Swaps in a nanobody designed against an EndoU domain-containing protein

Target, an EndoU domain-containing protein from Clostridium: MDGIRCPESKNSSFPDGEGSKTSYVKSIDDLKNTENFKDSALKHILEGEINKRGKAVGFHYEGFPTTKGSVIEGTKSTPDNLGLYTGKVEVSGVPKISNGGQSTFFPENWTAQDVVDAINEAFTNKEFVQGTRNTYRGKTVSGLKIEMYIDDVTNKIISAFPKQ

Starting nanobody, numbered sequentially along the chain: EVQLVESGGGLVKPGGSLRLSCAASGFTFDIYALAWFRQAPGKEREFVSKISVFGNTYYADSVKGRFTISRDNAKNSLYLQMNSLRAEDTAVYYCARLGFRRSGADDIWGQGTLVTVSS

Predicted structure:
Amino acid sequence: MDGIRCPESKNSSFPDGEGSKTSYVKSIDDLKNTENFKDSALKHILEGEINKRGKAVGFHYEGFPTTKGSVIEGTKSTPDNLGLYTGKVEVSGVPKISNGGQSTFFPENWTAQDVVDAINEAFTNKEFVQGTRNTYRGKTVSGLKIEMYIDDVTNKIISAFPKQ
Amino acid sequence: EVQLVESGGGLVKPGGSLRLSCAASGFTFDIYALAWFRQAPGKEREFVSKISVFGNTYYADSVKGRFTISRDNAKNSLYLQMNSLRAEDTAVYYCARLGFRRSGADDIWGQGTLVTVSS
Repeated sequence: MDGIRCPESKNSSFPDGEGSKTSYVKSIDDLKNTENFKDSALKHILEGEINKRGKAVGFHYEGFPTTKGSVIEGTKSTPDNLGLYTGKVEVSGVPKISNGGQSTFFPENWTAQDVVDAINEAFTNKEFVQGTRNTYRGKTVSGLKIEMYIDDVTNKIISAFPKQ
Repeated sequence: EVQLVESGGGLVKPGGSLRLSCAASGFTFDIYALAWFRQAPGKEREFVSKISVFGNTYYADSVKGRFTISRDNAKNSLYLQMNSLRAEDTAVYYCARLGFRRSGADDIWGQGTLVTVSS
């Protein structure tokens, strides 16, 4: 440290907008290496969605510019040693009910492209979870565990999320 | 203890090149994004470049095409190759280990290395 620190030494100097200061990707269409994902998978993972039954699902990354997914104030855990955390989630104002209302999140200082790259890495070493219809688990080189749901017909990712 | 030690700064003429290095120790290098920032006299510290854990690189508009960030996880080292240097690039350059909080509260900084671009 240079002895005296500007109070604004946090991520405010990154070229992103407010609230998503570490994200350099503004649209799913700008993401690369997405061939292993079904059409709606990245929207599900990065923004969250309301399914056919009206339930809030997905949303595992806070750094993508979106008005859909949000973490309920006061519910965010302290990040673990890999930067993973949990929080209670709303999508389009609808509280998530599954998993106690929680999502596990990719590190908030990652870009959306880093999320895609992590999931692709886990995909290359994925193993089927016995007793499930379509669940697979893989790891990044750094040891980040990722659980994936894979479509049987297309062999493409329906959803993916980090596991602590 | 966590340490980041920058080197490679110096005096160079406009149009010249320098390569900055940052040697890291005391932590698991591979799981952190890394960055270069710079601070000119009388100015706020500003972003120069970032490299993610997956090797994705990002640059401030003012340095795109001239500067190249890289990392070598086997050597726990971060680099900044600076080409086509201009007087406006004169600053103290800081290596940073970016933490996991968007606020930057858990970022770790080196002590800096001075780059002077002058005829």

Every structure and outcome here reflects a computed view of the interface, and none is a laboratory measurement.

Round 1. The swap is F100L in CDR3, where the phenylalanine rests against target L82 and G83. Compared with the starting design, our initial reference, it produces looser predicted binding. Leucine keeps only G83, and as the pose shifts, binder I31 moves from target L82 to S142 and binder V53 leaves target W110. The smaller side chain probably covers this loop less well than a flat ring. The reference stands.

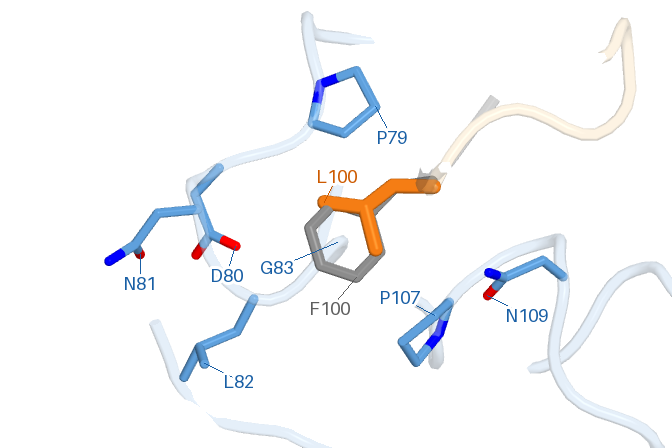
F100L near target P79 to G83, P107 and N109, with the old side chain gray, the new one orange and target residues blue. Here and below, any dashes link polar atoms that lie close in one sampled model; a bond that most other predictions lack is treated as absent in the text.

Round 2. G99L adds a side chain to a CDR3 glycine whose backbone hydrogen-bonds to target N109. Our calculations indicate that it strongly disfavors complex formation. The variant has no reliable placement on the target, so its contacts cannot be read. Leucine may crowd the loop or restrict a backbone shape that glycine allows. G99 stays.

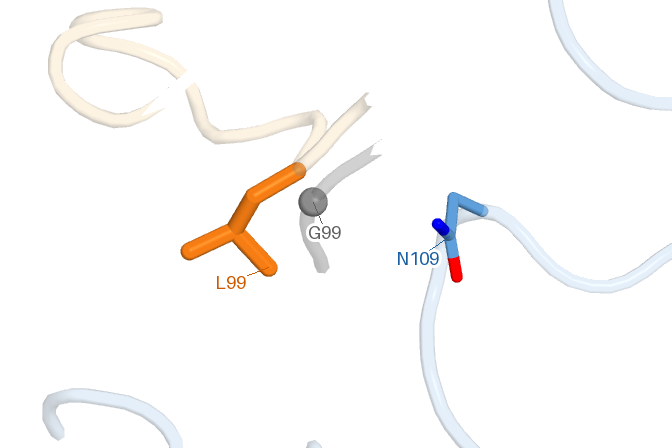
G99L laid onto the earlier design's pose, beside target N109.

Round 3. A33P replaces a CDR1 alanine that has no consistent contact with the target. As I read the prediction, it is a gain for binding. Proline sits against target N109, and in the adjusted pose the backbone of binder L98 also hydrogen-bonds to that asparagine. The ring plausibly fills a small gap while stiffening the end of CDR1. A33P enters the reference.

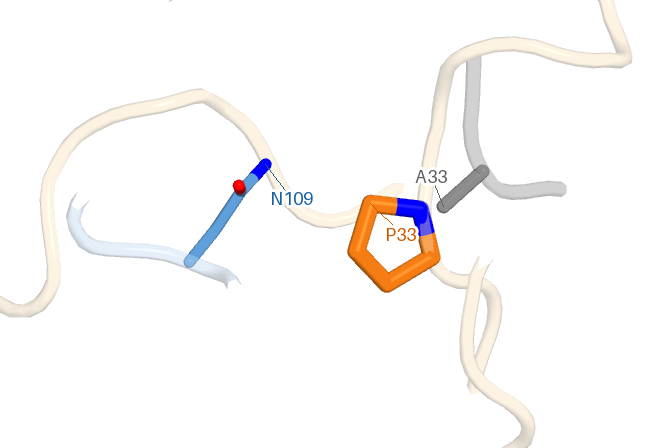
A33P beside target N109.

Round 4. F100H changes the CDR3 phenylalanine, which in the current reference lies across target P79, N81, L82 and G83. Note: the swap is expected to weaken the complex. Histidine reaches only L82 and G83. The pose moves, binder I31 picks up target S142, and the backbone bond from binder L98 to target N109 disappears. A smaller, more polar ring seems a poorer match for this proline and leucine surface. We keep F100.

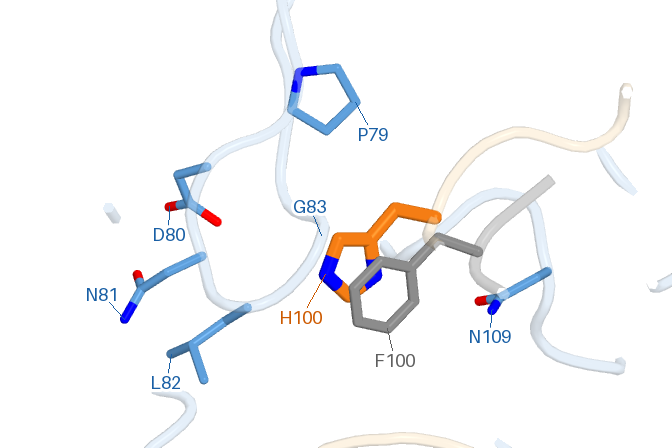
F100H with target P79 to G83 and N109.

Round 5. F54N alters a CDR2 phenylalanine that nestles against target W110 and the helix residues D114, D117 and A118. Once it is introduced, the modelled interaction weakens sharply. No dependable bound arrangement emerges. The likely cost is the broad nonpolar face that spans the tryptophan and the helix, which a short amide cannot supply. The swap is dropped.

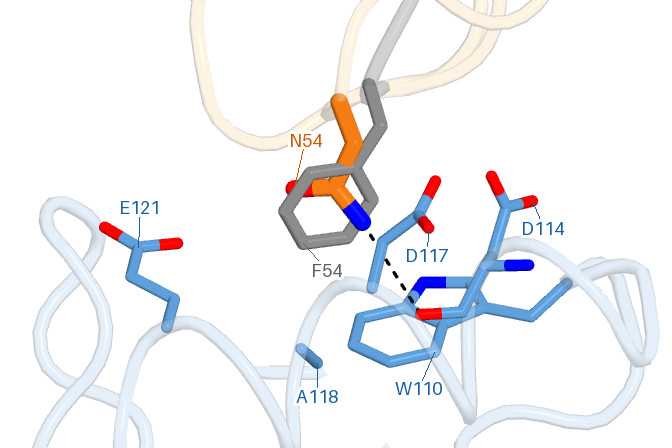
F54N with target W110, D114, D117, A118 and E121.

Round 6. Change: D30S, at a CDR1 aspartate with no lasting target contact. Predicted effect on the binder's hold: tighter. Serine makes no lasting contact either, though the pose shifts and binder F100 now also touches target N109. Local contacts do not explain the result, but removing a negative charge may help against a site rich in acidic residues. D30S joins A33P in the reference.

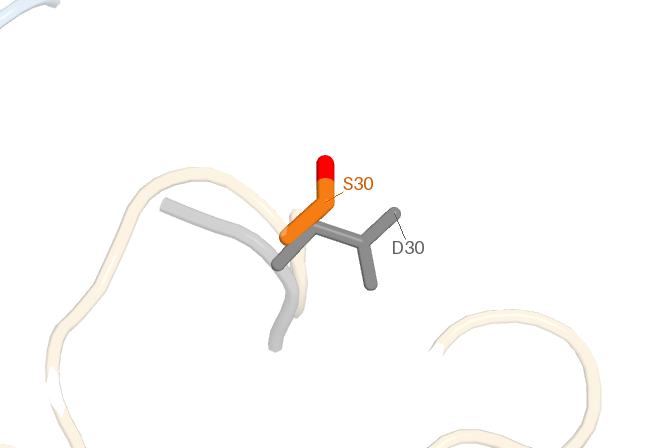
D30S, with no target residue near enough to draw.

Round 7. F54S replaces the CDR2 ring that contacts target W110, D114, D117 and A118. Compared with the reference, it produces looser computed binding. Serine hydrogen-bonds to both aspartates but gives up W110 and A118. In the shifted pose binder V53 meets target D114, binder N56 loses its bond to D114, and binder Y58 loses its contact with target Y24 and its bond to T111. The new polar bonds may explain why serine costs less than asparagine, yet they apparently cannot replace the ring. F54 stays.

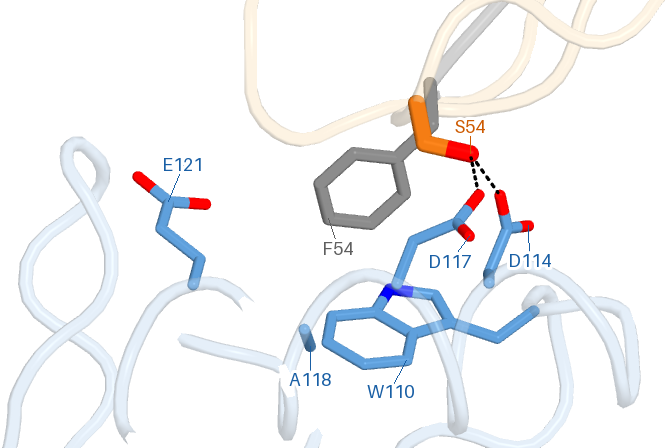
F54S with target W110, D114, D117, A118 and E121.

Round 8. F100S puts a small hydroxyl side chain in CDR3 where phenylalanine now touches target P79, N81, L82, G83 and N109. The calculations indicate that it strongly disfavors complex formation. Serine trades that whole patch for a hydrogen bond to target E108, the pose changes, and the backbones of binder L98 and G99 both let go of target N109. Taken with the leucine and histidine results, this suggests that a large hydrophobic ring anchors CDR3. The reference is unchanged.

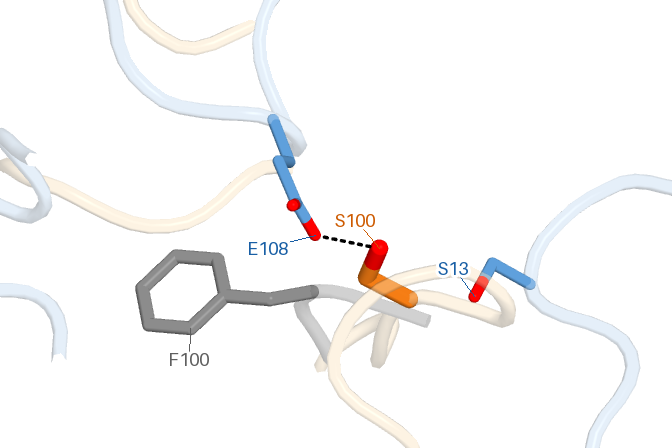
F100S with the old binder laid onto the new pose, near target S13 and E108.

Round 9. R101D reverses the charge of a CDR3 arginine whose backbone hydrogen-bonds to target K21. The way I see the prediction, it is a large loss for binding. Aspartate only grazes target E108. With the pose displaced, binder L98 loses its bond to target N109, and binder F100 no longer presses on target P79 or N109, although it gains a main-chain bond to the latter. Repulsion from E108 may be what unsettles the loop. We keep R101.

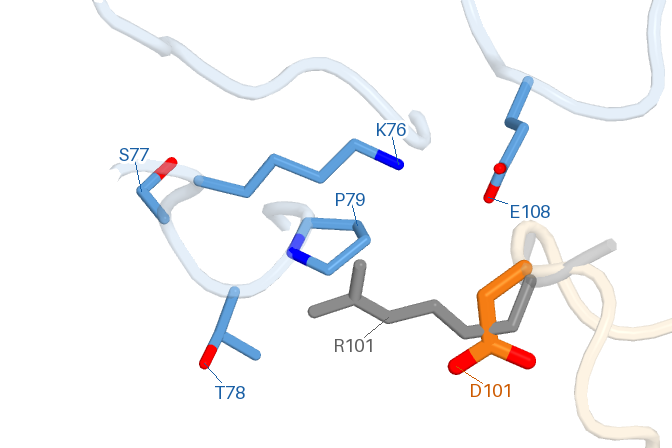
R101D with target K76 to P79 and E108.

Round 10. G99L is now applied to the reference carrying D30S and A33P, where this CDR3 glycine's backbone bonds to both target K21 and N109. Note: it is expected to weaken the complex greatly. Leucine retains the N109 bond in a shifted pose but loses K21. The same result in two backgrounds suggests a local need for glycine's small size or flexibility. The swap is set aside.

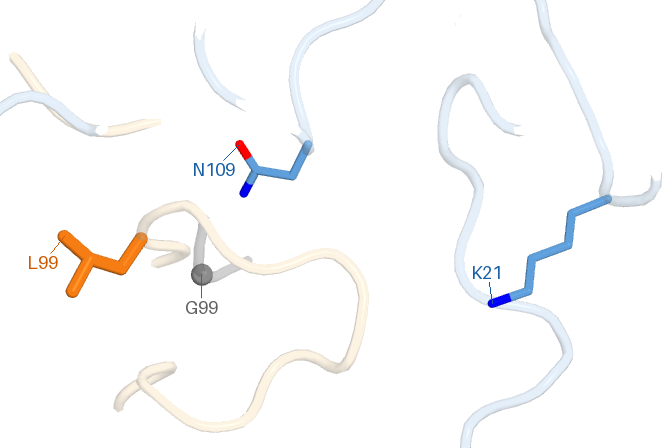
G99L with target K21 and N109.

Round 11. G99Q puts a polar, flexible side chain on the same glycine, the backbone partner of target K21 and N109. With it in place, the predicted interaction weakens severely. Glutamine also keeps N109 and loses K21, and the altered pose takes binder F100 off target N109. Since polar and nonpolar replacements both fare badly, bulk or backbone geometry is a likelier cause than polarity. G99 stays.

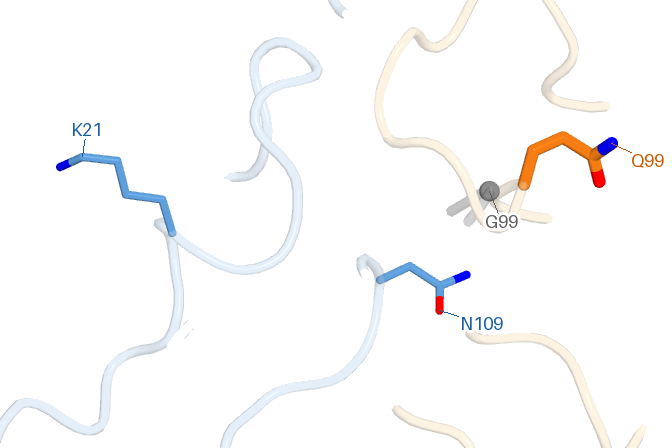
G99Q with target K21 and N109.

Round 12. Change: K50F, at a CDR2 lysine that only brushes target F14, T22, N109 and T111. Computed effect on the binder's hold: tighter. Phenylalanine settles against T111, and the pose adjusts so that binder F47 meets target P15, while binder Y58 loses its hydrogen bond to T111. A ring probably suits this partly nonpolar spot better than a charge with no acidic partner. K50F is carried forward with D30S and A33P.

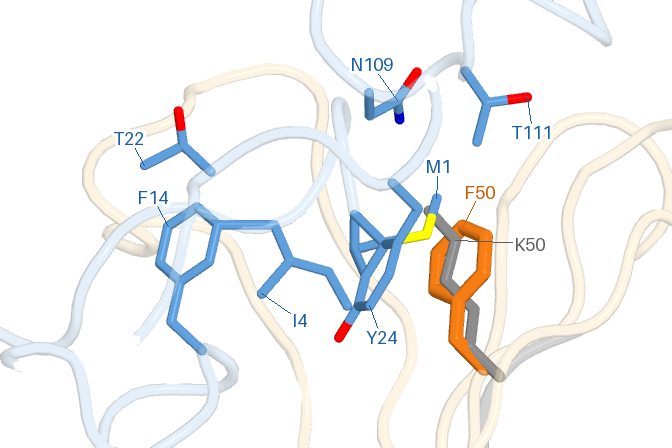
K50F among target residues including F14, T22, Y24, N109 and T111.

Round 13. Y58M replaces a CDR2 tyrosine that leans on target Y24 and T111. Set against the reference, it produces about equivalent predicted binding. The pose shifts, and methionine keeps Y24 while exchanging T111 for target P15. One packing contact seems to offset the other, so an aromatic ring may not be essential here. The reference retains Y58.

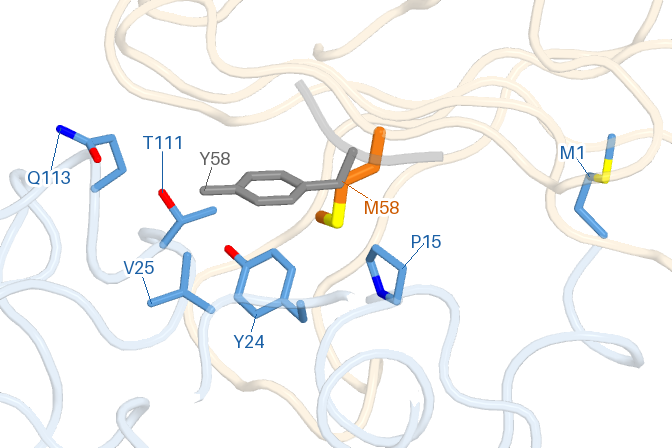
Y58M among target residues including P15, Y24, V25 and T111.

Round 14. S52R lengthens a CDR2 serine that hydrogen-bonds to target D114. Our calculations indicate that it heavily disfavors complex formation. The binder finds no trustworthy position on the target. Arginine could in principle pair with the aspartate, but it is probably too large for a place where serine already reaches its partner. S52 stays.

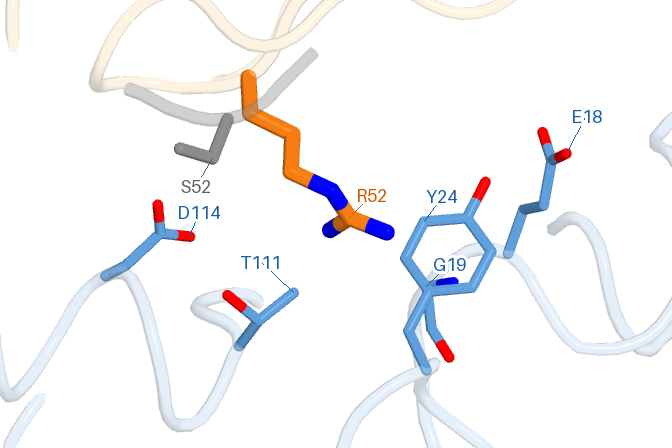
S52R with target E18, G19, Y24, T111 and D114.

Round 15. L98Q changes a CDR3 leucine that touches target S13 and bonds through its backbone to target N109. On my reading, it is a predicted gain for binding. Glutamine keeps the backbone bond, lies against target F14 and N109, and adds a hydrogen bond to target D16. Binder A35 and A96 also meet F14 and binder R102 reaches target G17, while binder D107 loses its bond to S13. The amide likely helps by adding a polar partner without sacrificing packing. L98Q enters the reference.

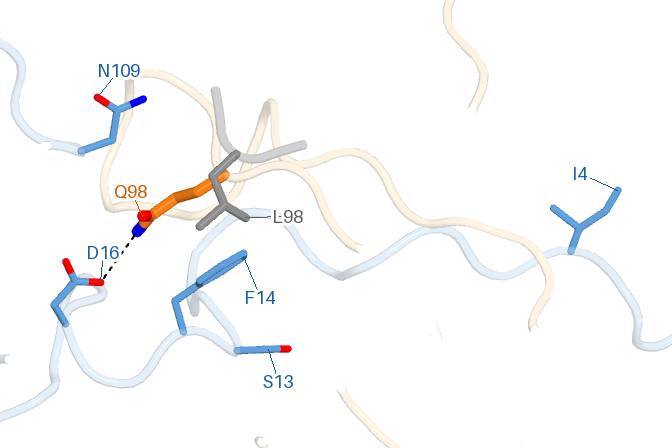
L98Q with target I4, S13, F14, D16 and N109.

Round 16. N56R replaces a CDR2 asparagine that contacts target Q113 and hydrogen-bonds to target D114 and D117. Once it is introduced, the computed interaction weakens. Arginine keeps Q113 and forms a salt bridge with D117, but the D114 bond is gone. Binder F100 gains contact with target N109, and binder R102 loses its bond to the backbone of target E108. A short amide bridging both aspartates appears to be worth more than a charge paired with one. The swap is dropped.

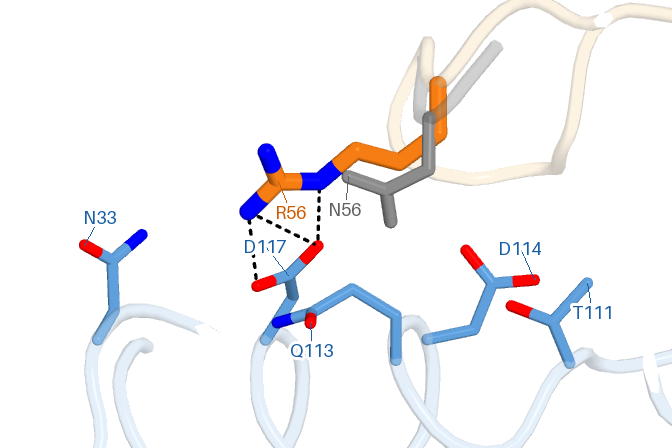
N56R with target N33, T111, Q113, D114 and D117.

The best design overall is the reference from round 15, which carries D30S, A33P, K50F and L98Q. It is predicted to bind far better than the start, with a confidently modelled interface.

Final nanobody: EVQLVESGGGLVKPGGSLRLSCAASGFTFSIYPLAWFRQAPGKEREFVSFISVFGNTYYADSVKGRFTISRDNAKNSLYLQMNSLRAEDTAVYYCARQGFRRSGADDIWGQGTLVTVSS

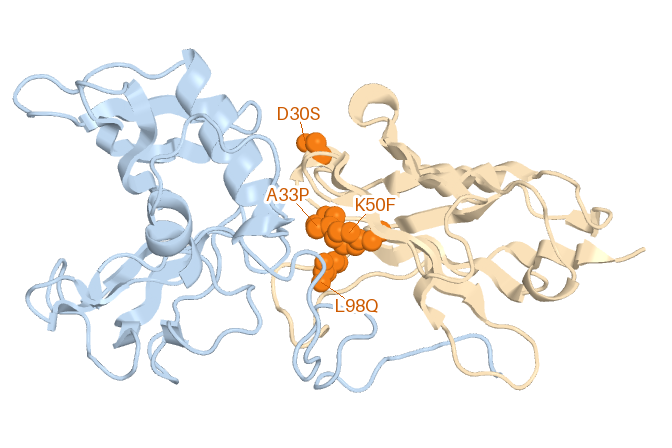
The whole final complex, with the target pale blue, the binder pale orange and the side chains that differ from the start as orange spheres.

Against this target, the predictions favor a binder with two large aromatic anchors: F54 against target W110 and the neighboring helix, and F100 across the target loop from P79 to G83. Next to F54 they favor short polar side chains, with binder S52 bonding to target D114 and binder N56 bridging target D114 and D117.

Around target N109, they favor proline at binder position 33, glycine at 99 and glutamine at 98, which also reaches target D16. Target F14 is surrounded by binder A35, F37, F50, A96, Q98 and D107, and phenylalanine is preferred over lysine at 50. Binder position 58 accepts either tyrosine or methionine, and serine is preferred over aspartate at 30 despite making no consistent contact.

The binder changes that the predictions disfavor are smaller or more polar side chains at 54 or 100, added bulk at 99, and aspartate at 101. They also disfavor arginine at 52 or 56, even though the target's aspartates lie close by: at that helix, fit appears to matter more than opposite charge.